# A nanobody against a BolA-like protein, mutation by mutation

The target is a BolA-like protein. Its site combines a helical face, bearing both hydrophobic and charged side chains, with neighboring strands and histidine-rich loops. The binder is a nanobody, a single antibody domain with three binding loops, CDR1 to CDR3. Every complex here is a model, and every outcome is a prediction rather than a measurement.

Target sequence: MSVARGVYSARIREKLTQALNPSRLVLIDESHKHAGHREDSGLGETHFRLEIVSSSFEGERLVARHRKVYDILKEELEERVHALSLSTRTPEEAPEEAPEEAPKEAPQKGTE

Starting nanobody: QVQLVETGGGLVQPGGSLRLSCTASGFISELSEMNWVRQAPGKGLEWLSRIIVINDVTKYADSVKGRFTISRDNAKNTLYLQMNSLQPDDTAVYFCARSKFDSGIDVGYMDSWGQGTQVTVSS

The two are predicted to dock like this:
């Protein structure tokens, strides 16, 4: 099957994980909202929404955080990605619910 | 508010080259992307190239890759398009346009446009 959703999605996740060690990384391929007669190759992976929570952003203003992400993903932006919608936060800026050392709990998804 | 003005168009023979310039008369945020777009007679808008202001990463449409080069000079607030190996099908009005950081290369999301400069490739 696809490498998790495609070659570029896998590259993006790996590069960001290695470079930023994020505590939260959400990558959503939104190409279907822009697909069709517009231009893509029919393989998707042209429009991504990306949410990153990482302590690597501490002390940095928005422009510096975004530059860091764009530098990490330089090849993908040159080769394939048309648009990249970013949310870049530190753990302190993201609501966190690290329970009192709690743990997790068995049933996690609401599909019960 | 930014105003964009293109210059450098003209008549050129097939195989020739031209360099277009686009000068901005206002602040261009590092969170901007700058684009070249063209419109051939009777056709719709065709996106050609983008440069990301924050780190100068570029992207090209397949139709011009290898022949056109986008660049910019931050100190002069100017965007360039070097066009080589021009052919009659490159005849069009060429526009520069700004898009926001996360708007992509969809021409419908470009929020500032120049008036365009005519490029005609003809014997």

Numbering runs sequentially along each chain, without an antibody scheme. Each trial mutates the working design, the best nanobody so far.

## CDR3 and the histidine-rich loops

Trial 1 combines I105E and D106F, for a large predicted loss. In the starting nanobody, Ile105 rests against target His82, while Asp106 grazes target His34. The variant cannot be placed confidently on the target. Putting a charge at a hydrophobic contact may be costly, but so may the added ring, and this trial cannot separate them.

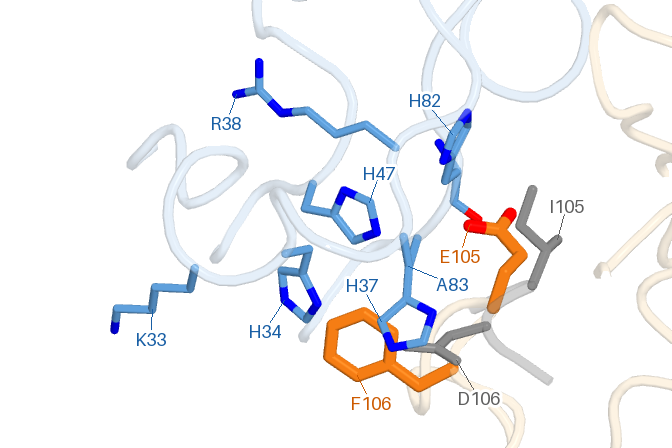
I105E and D106F near target His34 and His82, with old side chains in gray, new ones in orange and target residues in blue. In every panel, a dashed line is a polar contact in that particular model; the text counts only contacts that most of the models share.

## CDR2 and the helical face

In trial 2, I54F is predicted to be strongly deleterious. Binder Ile54 nestles among target Val63, His66, Arg67 and Tyr70, which lie along one side of a helix. No reliable pose emerges with phenylalanine, suggesting that its rigid ring fits poorly where the smaller, branched chain sat.

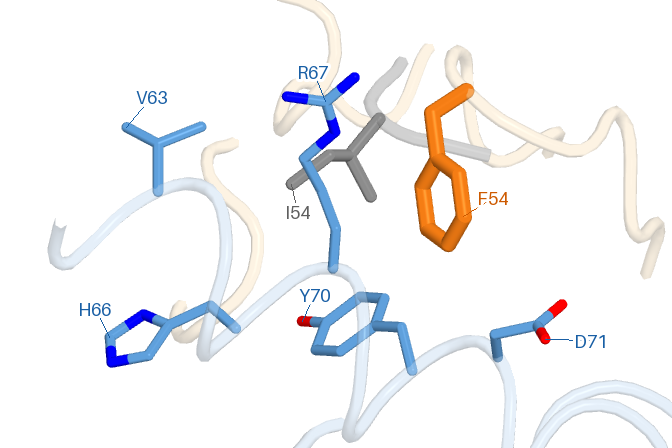
I54F among target Val63, His66, Arg67 and Tyr70.

Trial 3, I52L, is predicted to be neutral. Binder Ile52 contacts target Tyr70 and Leu77, whereas leucine only brushes Leu77. The position seems to accept a reshaped hydrophobic chain of equal size, but without a gain the working design stays unchanged.

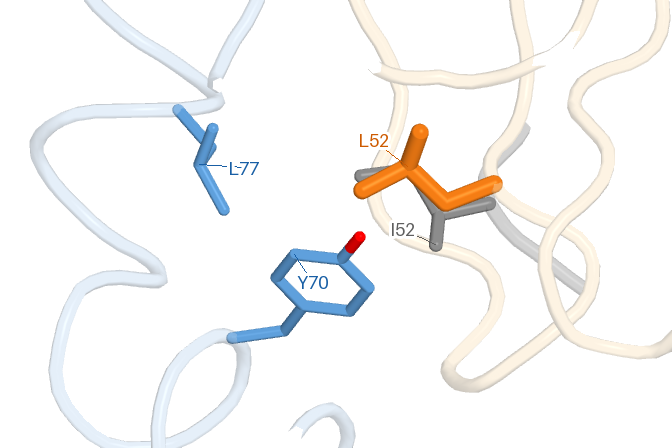
I52L beside target Tyr70 and Leu77.

With R50W, trial 4 yields what is expected to be a much weaker binder. The nanobody's Arg50 hydrogen-bonds to the backbone of target Leu77 and His82. Arginine can donate to several carbonyls at once, while tryptophan has just one side-chain donor. That may explain the loss, though the variant's pose is too uncertain to tell.

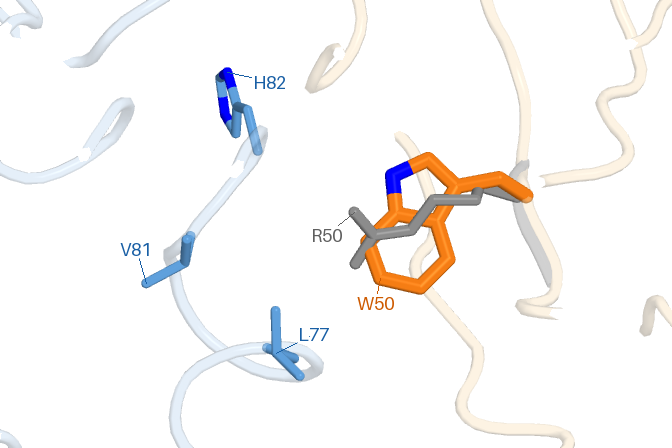
R50W laid onto the working design's pose, near target Leu77, Val81 and His82.

Trial 5 introduces V57R, which underperforms badly in silico. Binder Val57 lies against target Lys74, Leu77 and Glu78. Arginine could in principle pair with that glutamate, but no dependable complex results. Its length, or repulsion from the lysine, may be responsible.

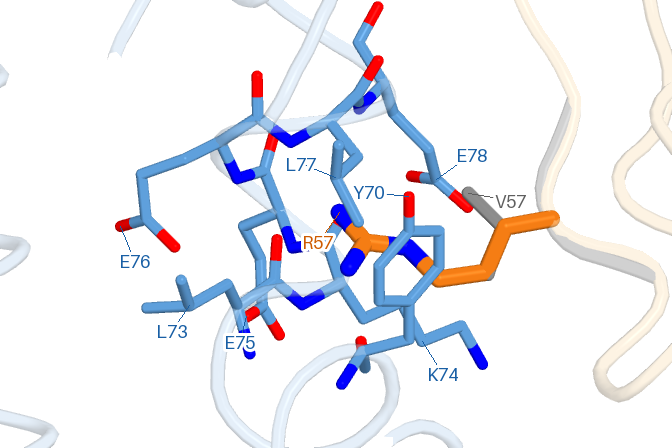
V57R superimposed on the working design's pose, near target Lys74, Leu77 and Glu78.

## CDR3 and the strands

Trial 6 pairs D102S with G104S and gives a predicted loss. Binder Asp102 sits against target Ser85, while its replacement only skims Ala83 and Leu84. Binder position 104 makes glancing contacts before and after. Either the lost packing or the loss of glycine's flexibility could matter.

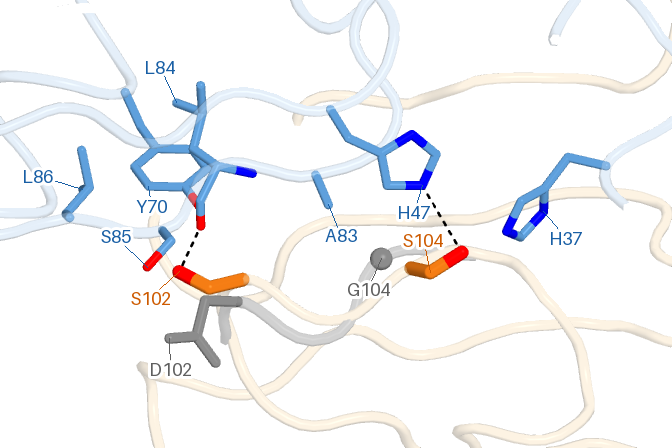
D102S and G104S near target His47, Ala83, Leu84 and Ser85.

## Back to CDR2

R50Y, in trial 7, is predicted to be severely damaging. As with tryptophan, there is no trustworthy pose. A single hydroxyl probably cannot reproduce arginine's bonds to the backbone of target Leu77 and His82.

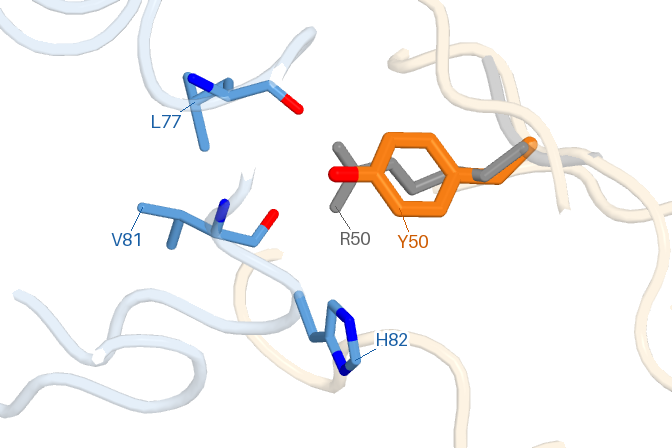
R50Y laid onto the working design's pose, near target Leu77, Val81 and His82.

Trial 8 makes I54P, and the predicted loss is large. The model cannot settle on a placement. Proline is shorter than isoleucine and constrains the backbone, so it may distort CDR2 or fail to cover the target helix from Val63 to Tyr70.

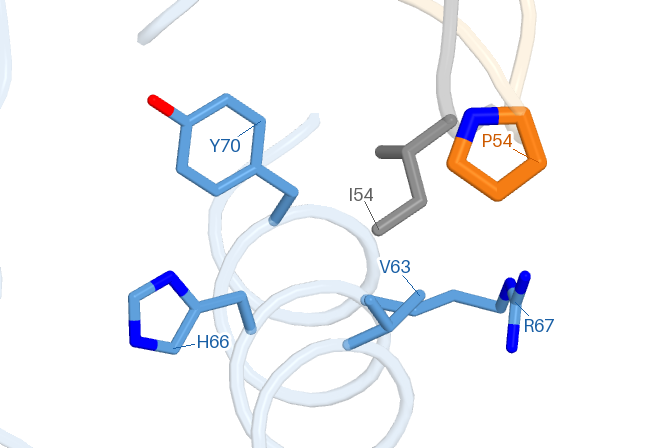
I54P superimposed on the working design's pose, among target Val63, His66, Arg67 and Tyr70.

## Around target Tyr70

In trial 9, the CDR1 mutation E33S is predicted to be beneficial. Binder Glu33 only grazes target Tyr70, and serine makes no persistent contact. Meanwhile, binder Phe101 loses its packing against target His66 and Leu86. The contacts do not explain the gain, although removing an unpaired charge near the interface may lower the cost of shedding water. E33S enters the working design.

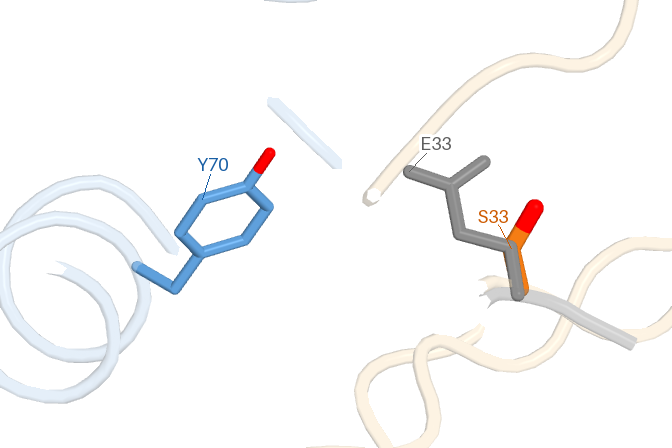
E33S beside target Tyr70.

Trial 10 tests F101I, which outperforms the working design in silico. Binder Phe101 by now has no stable contact, whereas isoleucine packs against target Tyr70. Binder Asn55 also settles against that ring, although binder Asp106 loses a hydrogen bond to target His47. The compact, branched chain apparently fits better beside the tyrosine, and F101I is carried forward.

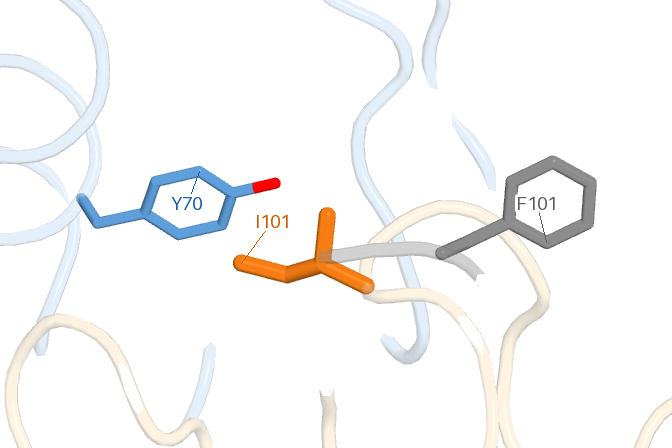
F101I beside target Tyr70.

## CDR3 around target His34, His47 and His82

Trial 11 combines I52L and I105L, for a predicted gain. Binder Leu52 keeps the contact with target Tyr70 but gives up Leu77. Binder position 105, which now touches target Glu39 and His82, exchanges Glu39 for His37. Hydrogen bonds also appear elsewhere: binder Lys59 to the backbone of target Glu79, the backbone of binder Ser103 to target His47, and binder Tyr109 to target His34.

The leucines may let the loops seat more closely. The earlier neutral result for I52L points toward I105L, but it came from a different background, so the credit remains uncertain. Both mutations are kept.

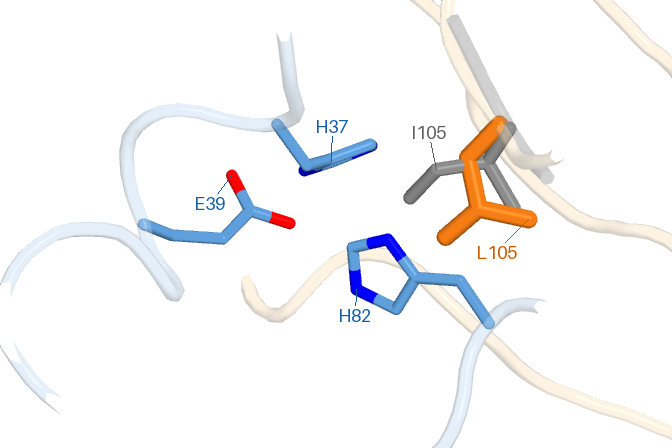
I105L near target His37, Glu39 and His82.

G104K, in trial 12, is predicted to be deleterious. Binder Gly104 lightly touches target His47, His82 and Ala83. Lysine packs against target His34 and His47, but the hydrogen bonds just gained by binder Lys59, Ser103 and Tyr109 disappear. The added local contact seems to come at the expense of the wider fit.

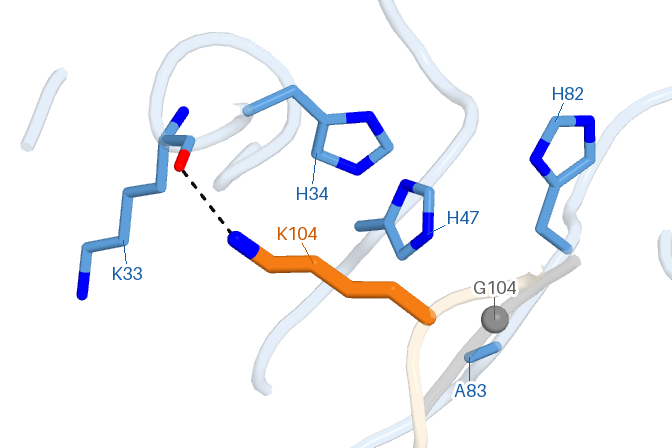
G104K near target His34, His47, His82 and Ala83.

Trial 13 brings together I101L and S103P, and the variant is expected to be a far weaker binder. Leucine still meets target Tyr70, but proline loses the backbone hydrogen bond to target His47. The bonds from binder Lys59 and Tyr109 also vanish, as does Asn55's packing, while binder Leu31 and Lys59 gain contacts with target Val63 and Val81, respectively. Proline is a plausible cause, being rigid and lacking a backbone NH, but neither mutation is tested alone.

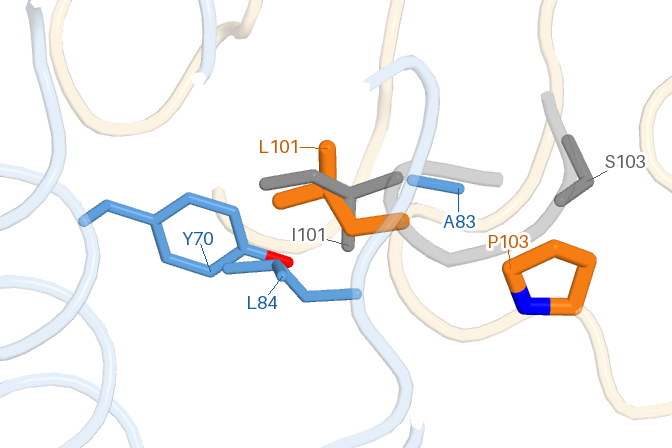
I101L and S103P near target Tyr70, Ala83 and Leu84.

In trial 14, G104A produces a large predicted loss. Like lysine, alanine presses against target His34 and His47, and binder Lys59 and Ser103 lose their hydrogen bonds. Since alanine fares worse than the much longer lysine, size alone is no explanation. The loop may need a backbone shape or close approach that glycine allows.

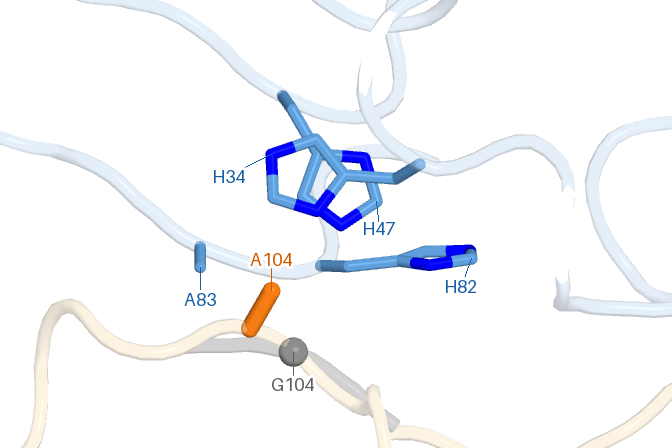
G104A near target His34, His47, His82 and Ala83.

Trial 15, L105I with D106Y, is predicted to be tolerated, with no net change. Isoleucine keeps target His82 but loses His37. Where binder Asp106 only brushes target Gly36, tyrosine spreads across His34, His37, Glu39, His47 and His82. The mutations may offset each other, or the broader contact may simply add little. Neither is retained.

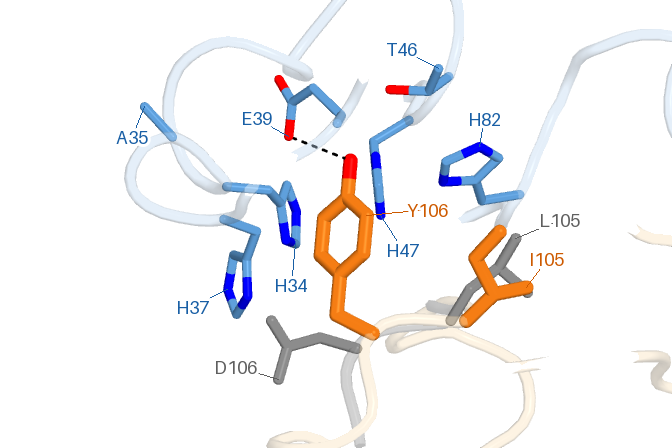
L105I and D106Y among target His34, His37, Glu39, His47 and His82.

## Target Leu77, Tyr70 and their neighbors

Trial 16 applies R50W to the current working design, and it underperforms in silico. Binder Arg50 here bonds to the backbone of target Leu77, Val81 and His82, whereas tryptophan merely leans on Leu77. Binder Lys59 switches its bond from target Glu79 to Leu77, binder Val57 loses contact with that leucine, and binder Ser103 releases target His47. Hydrophobic packing appears to be a poor substitute for arginine's hydrogen bonds.

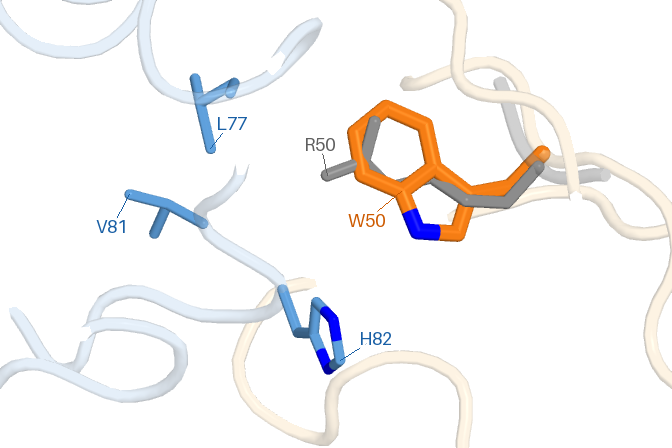
R50W near target Leu77, Val81 and His82.

In trial 17, I101E is predicted to be highly damaging. Glutamate preserves the packing against target Tyr70 and adds hydrogen bonds to His66 and Tyr70. Binder Leu52 and Asp102 gain contacts too, but binder Asn55 loses its packing and Ser103 its bond to target His47. The new bonds probably cannot repay the cost of partly burying a carboxylate.

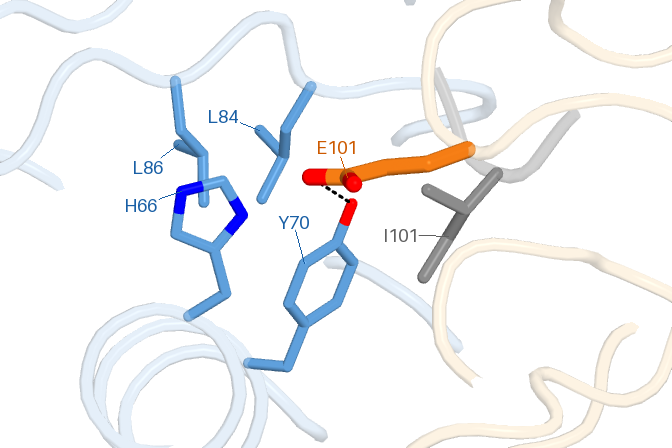
I101E near target His66, Tyr70, Leu84 and Leu86.

## The whole interface

The best design is the one from trial 11, carrying E33S, I52L, F101I and I105L. It is expected to be a much stronger binder than the starting nanobody, and its interface is modeled with confidence.

Final nanobody: QVQLVETGGGLVQPGGSLRLSCTASGFISELSSMNWVRQAPGKGLEWLSRILVINDVTKYADSVKGRFTISRDNAKNTLYLQMNSLQPDDTAVYFCARSKIDSGLDVGYMDSWGQGTQVTVSS

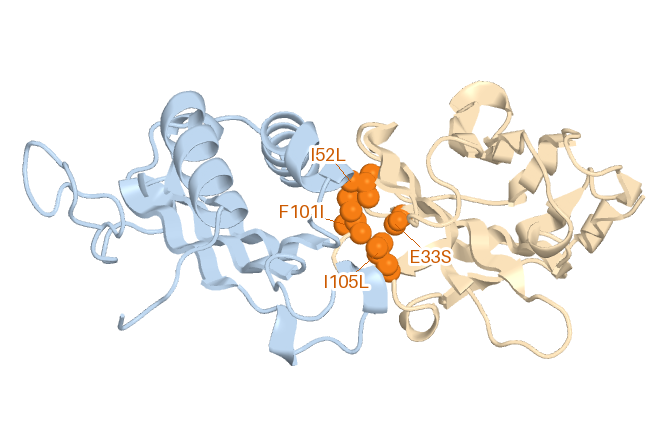
The final complex, with the target in pale blue, the binder in pale orange and side chains that differ from the start as orange spheres.

On the target's helical face, the predictions favor compact aliphatic side chains: the binder's Ile54 and Val57, leucine or isoleucine at 52, and Ile101 against target Tyr70. They prefer arginine at binder position 50, bonding to the target backbone, and a small, neutral serine over glutamate at 33. Binder Glu30 pairs with target Arg67, and binder Asn55 and Lys59 add hydrogen bonds, although these positions go untested.

Beside the target's histidines, the predictions favor a CDR3 with Gly104, a hydrophobic residue such as leucine at 105, and the Ser103 backbone bonded to target His47. They disfavor aromatics at binder position 50, phenylalanine or proline at 54, arginine at 57, glutamate at 101 and added side chains at 104, even where the change creates new contacts.